# Reshaping a minibinder for a Fulvivirga protein

The target is a pyridoxamine 5'-phosphate oxidase family protein from Fulvivirga.

Target sequence: MLGKLNSFQCERLFLSETYGRLGCHSEDRTYVIPVSYVYSDGKIYGYTIEGLKIEMMRKNPKVCIQVDHIEDLAHWQSVIAWGEFRELKGKEADDAIHLLTNRLHPFRNSSTSRPKHGLERVQESYSPNSRMIAYEITISEMTGRFEKSQ

Starting minibinder sequence: MSERVKKEKEKLIEKIENLLEEGIEKLNKLDNPKEKGYYSGKYQFQFDDLFVEFYWKVDEDDEELIEKLFKFVKKKKKEFVEEIEKR

This is the structural model for those sequences.
């Protein structure tokens, strides 16, 4: 059975997943990157370092994020969220970093197992000397699709 | 509803209710605004984490039950935020 996810199912997937793909576009180039994120009440928070992706989003803040849960080719859910990127500064950036640190903290639920890829990258890049750029995406629309056998 | 799913549902409800009470009590004892902000965010995530743990643990097809419990958790999270924003 193929279908559409309702709004609660879309939000639930964003809440339950920790890893997605950020889509951005500037000057005839589309860029898609893997991201770890924190979803909270219609907003997505992330961090990055200086580079092409952040420069593209500064020029064109219209972005999307896709997340999924895939068991196999006949059992999957996928959600895309469209929204607007905003770079955070000052207190807002500090608050977002605290939120991300709480969610992606190195010892959170992984004291006996390997950290997930997103958590490893956050942990390794989180230092006083690295310039982290905190951002939010205010979601304007979500759509989701699924497939299951019955 | 299976006895296992019923038991896990009851555990979730109890954990959410306890988290609400404990979170409000903790935040009401804090005077530093930056410390309050930090712990507020931390407690808000615990509401979400408890629901996600339940969701993946039960692996349940009853979407009506799942949506009902998701709404319950969101409501309690809102109650937490509203209570700590009072003077």
């Amino acid at each position: 059975m193929l279908g559409k996810l309702n709004s609660f199912q879309c939000e639930r997937l964003f809440l339950s997943e920790t890893y997605g793909r950020l889509g951005c576009h500037s000057e005839d180039r589309t860029y898609v990157i893997p991201v770890s994120y924190v979803y909270s009440d219609g907003k997505i928070y992330g961090y990055t370092i200086e580079g092409l992706k952040i420069e593209m989003m500064r020029k064109n803040p219209k972005v999307c994020i896709q997340v999924d849960h895939i068991e196999d080719l006949a059992h999957w859910q996928s959600v895309i969220a469209w929204g607007e990127f905003r770079e955070l500064k000052g207190k807002e950036a500090d608050d977002a970093i605290h939120l991300l640190t709480n969610r992606l903290h190195p010892f959170r639920n992984s004291s006996t197992s390997r950290p997930k890829h997103g958590l490893e990258r956050v942990q390794e890049s989180y230092s006083p000397n690295s310039r982290m750029i905190a951002y939010e995406i205010t979601i304007s629309e979500m759509t989701g699709r699924f497939e299951k056998s019955q | 509803m299976s006895e296992r799913v019923k038991k896990e549902k009851e555990k979730l409800i109890e954990k959410i209710e306890n988290l609400l009470e404990e979170g409000i009590e903790k935040l009401n004892k804090l005077d530093n605004p930056k410390e309050k902000g930090y712990y507020s965010g931390k407690y808000q995530f615990q509401f979400d984490d408890l629901f996600v743990e339940f969701y993946w643990k039960v692996d349940e097809d009853d979407e009506e039950l799942i949506e009902k419990l998701f709404k319950f958790v969101k409501k309690k999270k809102k109650e937490f935020v509203e209570e700590i924003e009072k003077r």

All structures and binding effects described here are computed predictions, not measurements.

## Helix 2 and its partners on the target

Step 1 makes the substitution Phe45→Val in the binder's second helix. The variant is predicted to gain affinity. Phenylalanine rests against target Val38, Leu99 and Arg103, whereas valine sits against Asn102 and Arg103, and binder Gln44 takes up the contact with Leu99. A compact side chain may fit this target helix better, enough to outweigh a hydrogen bond and a salt bridge lost from binder helix 3. The variant becomes the parent, the design on which the next substitutions are made.

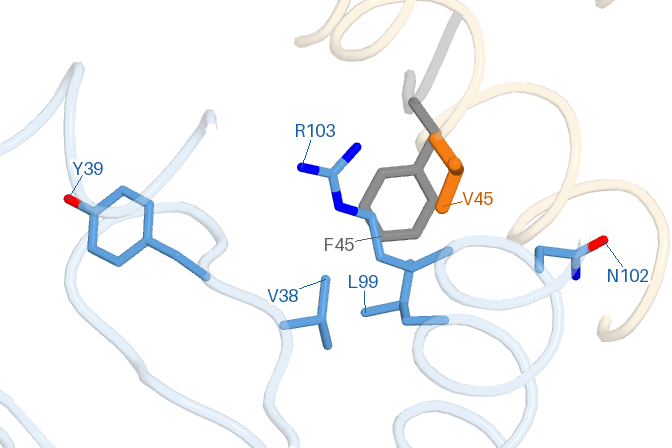
Phe45→Val, with the old side chain in gray, the new one in orange, and target residues including Val38, Leu99, Asn102 and Arg103 in blue. In every panel, a dashed line is a polar contact in that particular model; the text goes by what most predictions agree on, which may be fewer bonds.

Step 2 pairs Asp48→Tyr in helix 2 with Glu63→Asn in helix 3. Affinity is estimated to be lower than the parent's. Tyrosine stays against target Leu15 and adds a hydrogen bond to target Asp41, but the neutral asparagine gives up a salt bridge to target Arg12. Binder Val45 also slips off target Arg103. The losses seem to outweigh the gains, and the parent stays.

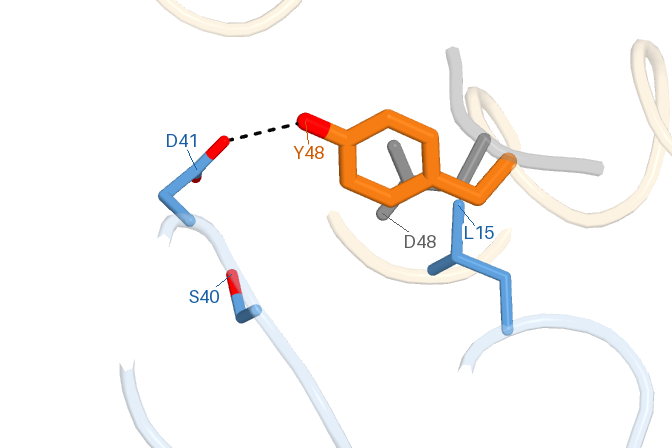
Asp48→Tyr beside target Leu15, Ser40 and Asp41.

Step 3 brings Gly41→Ala, Gln46→Met and Lys78→Arg, which the prediction flags as probably tighter than the parent. Glycine only grazes target Leu99 and Asn102, while alanine's methyl group settles against His98 and Leu99. Binder positions 46 and 78 have no lasting target contact before or after, so alanine, which also favors helices, is the likeliest contributor, though it is not tested alone. All three carry forward.

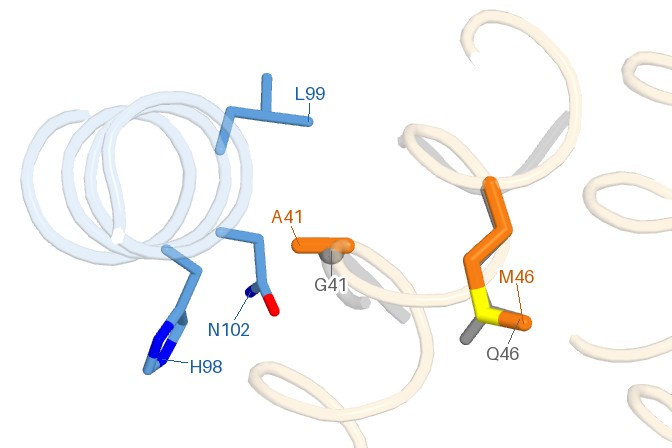
Gly41→Ala and Gln46→Met with target His98, Leu99 and Asn102.

## Facing target Asn102 and Leu15

Step 4 combines Lys42→Glu and Phe51→Met, both in helix 2. The variant is expected to lose a great deal of affinity. In the parent, the lysine lies against target Asn102 and the phenylalanine against target Arg12. The variant cannot be placed reliably on the target, so there are no new contacts to explain the loss.

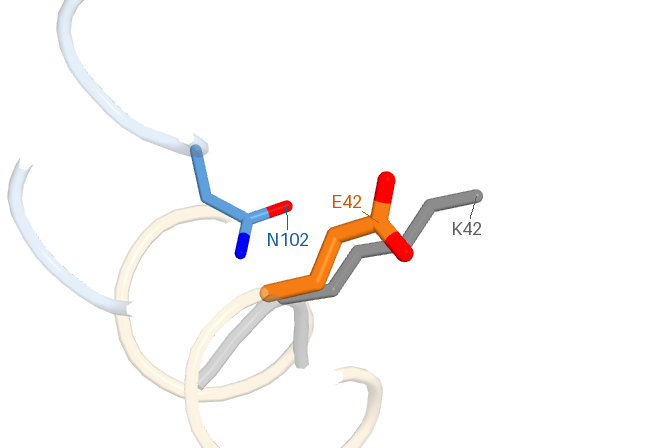
Lys42→Glu near target Asn102, with the variant laid onto the parent's pose.

Step 5 tries Lys42→Ser and Phe51→Tyr at the same sites. Estimated affinity is far below the parent's, and again no dependable binding arrangement emerges. Keeping a ring at binder position 51 does not rescue the pair, which casts suspicion on losing the long, positive side chain at 42. Neither pair is kept.

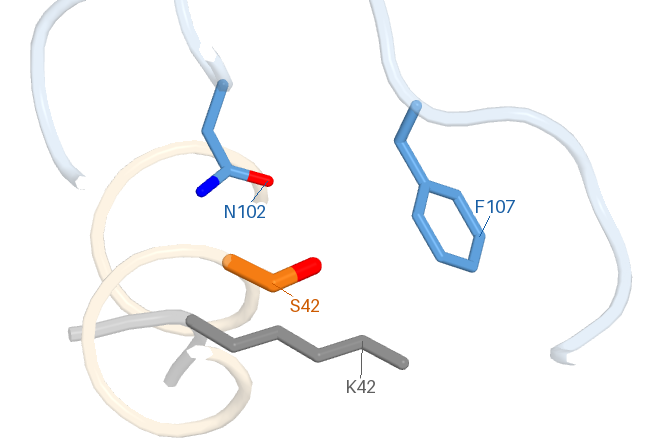
Lys42→Ser with target Asn102 and Phe107.

Step 6 introduces Lys42→Arg and Val52→Leu, flagged in the prediction as probably tighter than the parent. Arginine preserves length and charge, although it only brushes target Asn102 and Arg108. Leucine meets target Leu15 and Ser16 as valine does, and its extra reach may fill that space better. The contacts do not settle which matters more, and both join the parent.

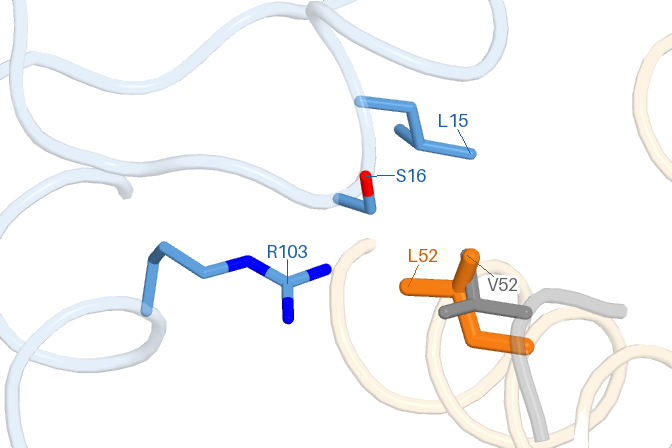
Val52→Leu with target Leu15, Ser16 and Arg103.

## Along helix 2, from target His98 to Arg12

Step 7 makes the single substitution Gly37→Asn. The variant is predicted to lose affinity sharply and is dropped. Glycine skims target His98; asparagine makes only glancing contact with target Lys91, Asp95 and His98, while binder Gln44 leaves target Leu99. A side chain here may keep the helix from seating closely.

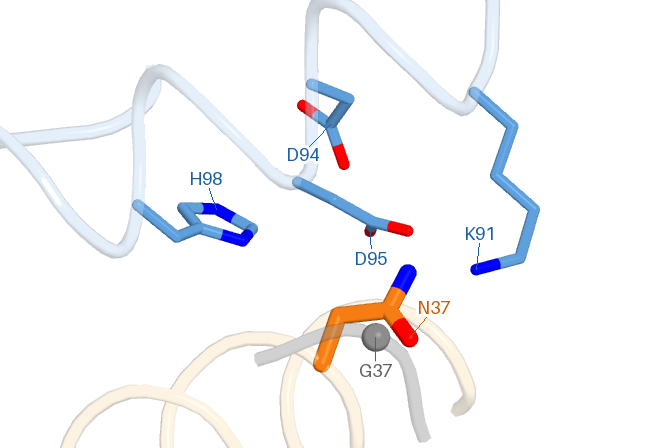
Gly37→Asn among target Lys91, Asp94, Asp95 and His98.

Step 8 combines Phe51→Asn and Leu52→Lys. Affinity is estimated to be much lower than the parent's. Binder position 51 stays at the fringe of target Leu15, but lysine abandons leucine's contact with that residue and brings a positive charge near target Arg103. Polar links to target Arg12 and Asp41 also vanish. Lost hydrophobic packing and charge repulsion are plausible causes, and the parent stands.

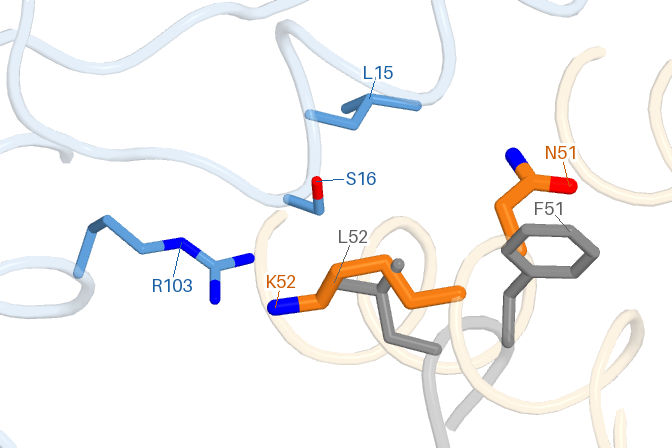
Leu52→Lys and Phe51→Asn with target Leu15, Ser16 and Arg103.

Step 9 tests Ala41→Gln with Tyr55→Arg, which the prediction flags as probably far looser. No credible complex forms in the model. Glutamine may be too large for alanine's place against target His98 and Leu99, and arginine would face the like-charged target Arg12, where tyrosine both packs and hydrogen-bonds. Either could be responsible, and both are discarded.

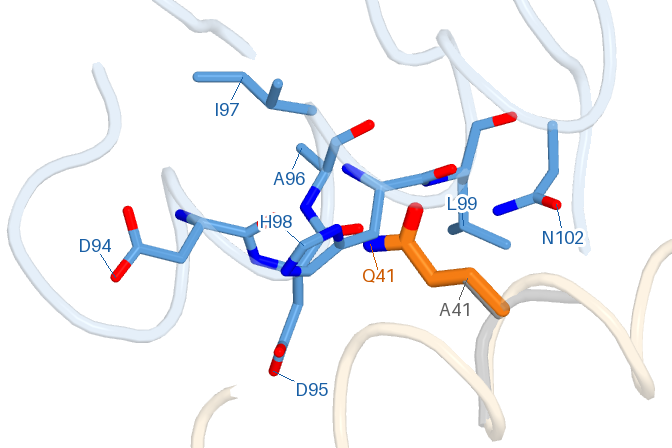
Ala41→Gln, laid onto the parent's pose, with target residues including Asp95, His98, Leu99 and Asn102.

## Helices 2 and 3, opposite target Asn102 and Phe8

Step 10 pairs Gly37→Gln with Glu67→Leu. The variant is expected to lose much of its affinity and is set aside. The parent's Glu67 lies against target Phe8, but the variant's placement is too uncertain to show what leucine does there. The result fits a need for glycine at binder position 37, without isolating it.

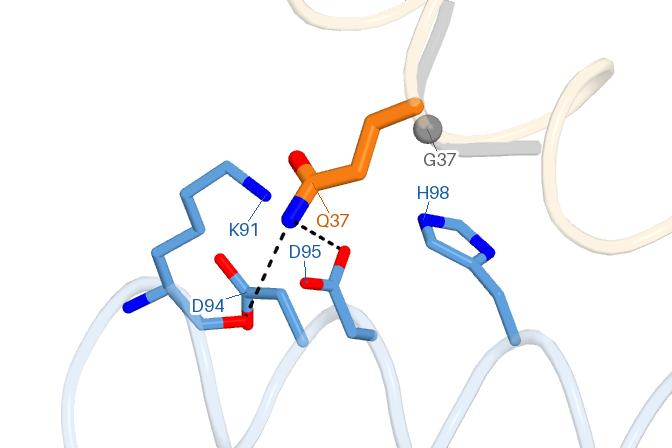
Gly37→Gln with target Lys91, Asp94, Asp95 and His98.

Step 11 makes Tyr55→Phe, Glu67→Met and Phe70→Met. Estimated affinity falls far below the parent's. Binder Phe55 still meets target Arg12 but lacks the hydroxyl for a hydrogen bond, and Met67 remains on target Phe8. Binder Phe70 spans target Phe8, Glu11 and Leu15, whereas methionine reaches Glu11 and Arg12, missing the hydrophobic partners. Both the ring and the hydroxyl may matter; nothing is kept.

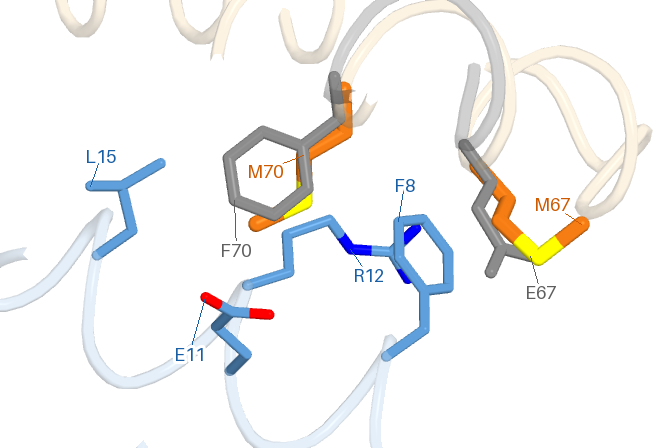
Phe70→Met and Glu67→Met with target Phe8, Glu11, Arg12 and Leu15.

Step 12 is Arg42→Thr alone, flagged by the prediction as probably much looser than the parent. Threonine forms a hydrogen bond to target Asn102, which arginine only brushes, yet binder Gln44 loses its hold on target Leu99. Together with the glutamate and serine variants, this suggests a preference for a long, positive side chain, though the direct contacts do not show why. Arginine stays.

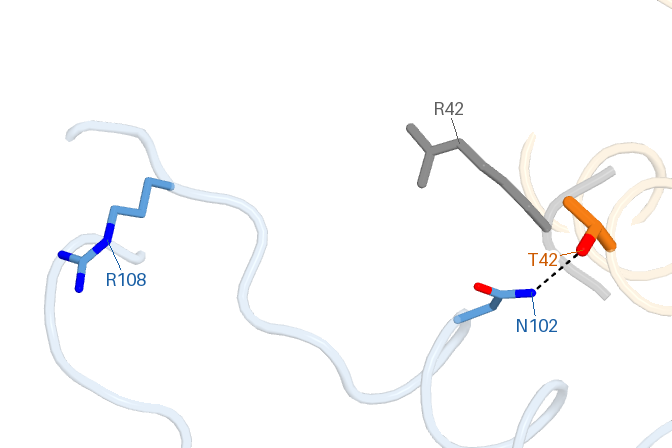
Arg42→Thr beside target Asn102 and Arg108.

## Around target Ser16, Asp41 and Phe8

Step 13 combines Trp56→Glu in helix 2 with Asp62→Gln in a loop. The variant is predicted to keep roughly the parent's affinity. Tryptophan has just a faint contact with target Ser16 to lose, and neither the new glutamate nor either residue at binder position 62 engages the target steadily. The parent is retained.

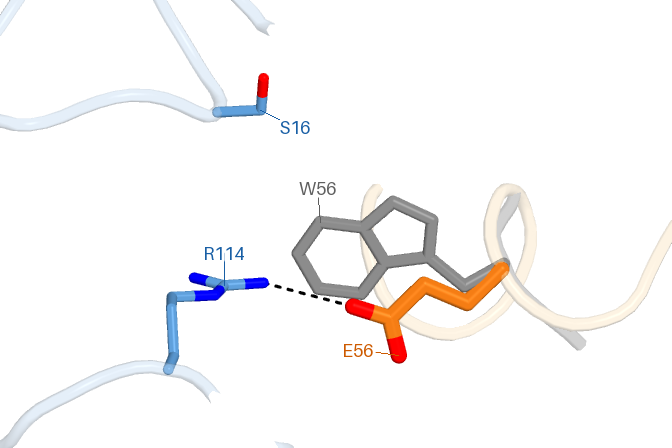
Trp56→Glu with target Ser16 and Arg114.

Step 14 tries Gln44→Trp in helix 2. Affinity is estimated to be far lower than the parent's. Tryptophan keeps the contact with target Leu99, hydrogen-bonds to target Ser40 and leans on target Asp41. Meanwhile, binder Lys77 and Arg78 lose their links to that same serine and aspartate. The bulky ring may displace more than it supplies, and glutamine remains.

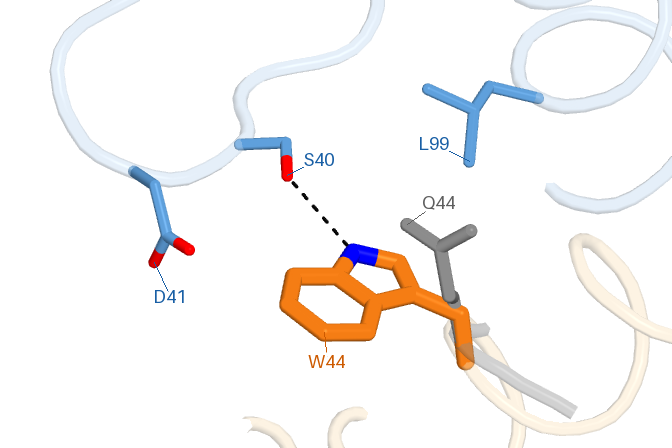
Gln44→Trp with target Ser40, Asp41 and Leu99.

Step 15 brings Trp56→Lys and Ile66→Gln, which the prediction flags as probably tighter. Lysine has no stable target contact, and glutamine lies against target Phe8 just as isoleucine does. The differences appear nearby: binder Phe51 and Glu63 close in on Phe8, and Glu63 hydrogen-bonds to target Asn6, while salt bridges to target Arg12 and Asp41 are lost. Better packing around Phe8 may explain the gain, but neither substitution can claim it alone. Both carry forward.

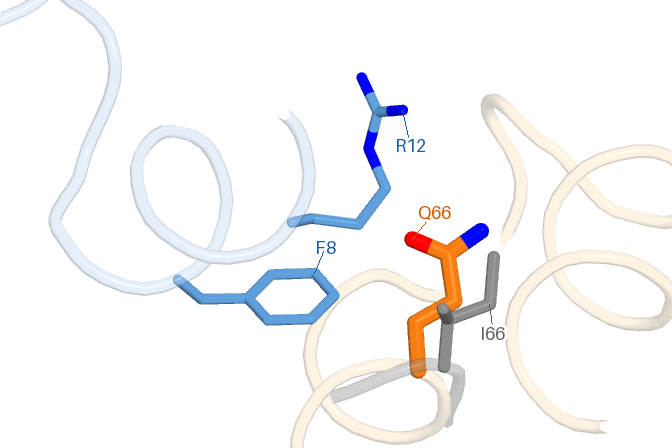
Ile66→Gln beside target Phe8 and Arg12.

## The middle of helix 2, near target Arg103

Step 16 combines Ala41→Leu, Leu52→Glu and Glu67→Arg. The variant is expected to lose affinity heavily and is not adopted. With no trustworthy model of the complex, explanations are tentative. Leucine may crowd target His98 and Leu99, glutamate puts a charge where the parent covers target Leu15, and arginine reverses the charge beside target Phe8.

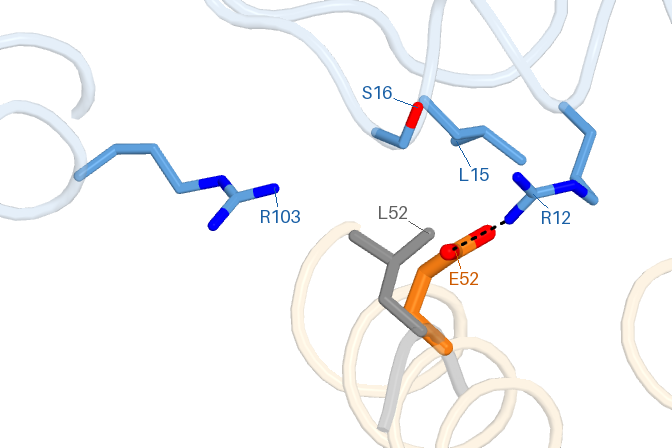
Leu52→Glu with target Arg12, Leu15, Ser16 and Arg103.

Step 17 restores three starting residues through Arg42→Lys, Val45→Phe and Gln66→Ile. Estimated affinity is much lower than the parent's. The binder shifts: phenylalanine reaches toward target Val38, Ser40 and Tyr45, lysine meets target Leu99 instead of Asn102, and isoleucine meets target Arg12 instead of Phe8. Binder Tyr38 loses its backbone hydrogen bond to Asn102. Given step 1, the large ring is a likely contributor. The parent is unchanged.

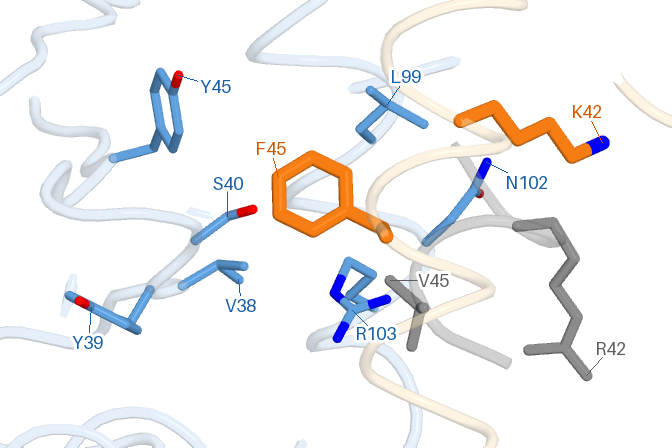
Val45→Phe and Arg42→Lys with target residues including Val38, Ser40, Tyr45, Leu99, Asn102 and Arg103.

Step 18 pairs Glu35→Lys with Leu52→Met, flagged in the prediction as probably indistinguishable from the parent. Binder position 35 makes no sustained target contact with either charge. Methionine covers target Leu15 and Ser16 as leucine does, suggesting that a similarly sized hydrophobic side chain serves here. The pair is not carried forward.

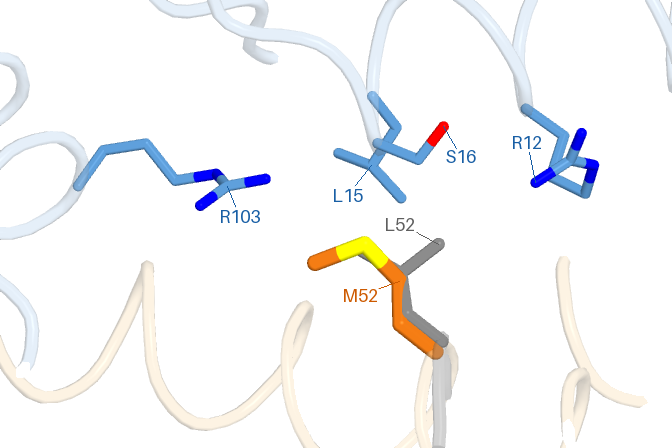
Leu52→Met with target Arg12, Leu15, Ser16 and Arg103.

Step 19 makes Val45→Ile. The variant is predicted to keep about the same affinity. Isoleucine retains valine's contacts with target Asn102 and Arg103 and adds Leu99, to no clear benefit. The site seems to accept either compact, branched side chain, and valine stays.

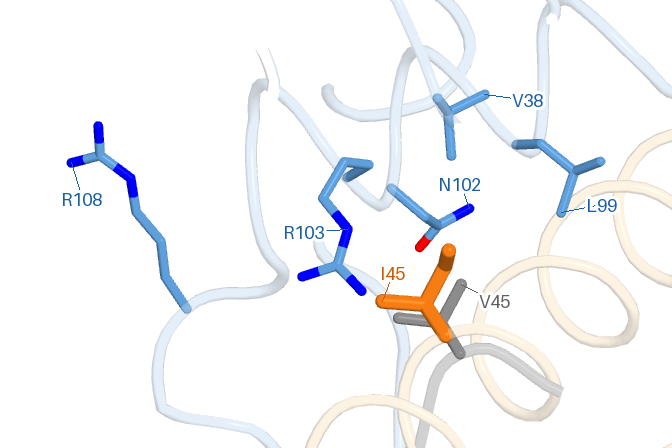
Val45→Ile with target Val38, Leu99, Asn102, Arg103 and Arg108.

## The interface as a whole

The best design is the parent from step 15, predicted to bind far better than the start, with a confidently modelled interface. It carries Gly41→Ala, Lys42→Arg, Phe45→Val, Gln46→Met, Val52→Leu, Trp56→Lys, Ile66→Gln and Lys78→Arg.

Final sequence: MSERVKKEKEKLIEKIENLLEEGIEKLNKLDNPKEKGYYSARYQVMFDDLFLEFYKKVDEDDEELQEKLFKFVKKKKREFVEEIEKR

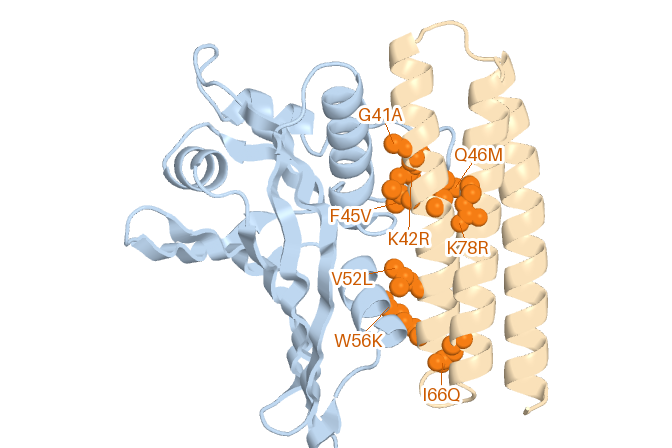
The final complex, with the target in pale blue, the binder in pale orange, and side chains that differ from the start as orange spheres.

Against the target helix bearing His98, Leu99, Asn102 and Arg103, the predictions favor small binder residues: glycine at 37, probably alanine at 41, and valine or isoleucine at 45. Around these, they favor a long, positive side chain at 42 and glutamine at 44. Binder Tyr38 holds target Asn102 and binder Asp49 forms a salt bridge with target Arg103, though neither is varied.

Against target Phe8, Glu11, Arg12 and Leu15, the favored binder offers leucine or methionine at 52, phenylalanine at 51 and 70, and tyrosine at 55. Its Glu63, Gln66 and Glu67 gather around target Phe8, and its Lys74 pairs with target Glu11. These preferences are less certain, since they rest on modelled contacts and combined substitutions.

The predictions argue against large rings at binder positions 44 and 45, added bulk at 37 or beyond alanine at 41, short or acidic residues at 42, and charge at 52. They favor a close fit along both target helices over an extra hydrogen bond gained at the expense of neighboring contacts.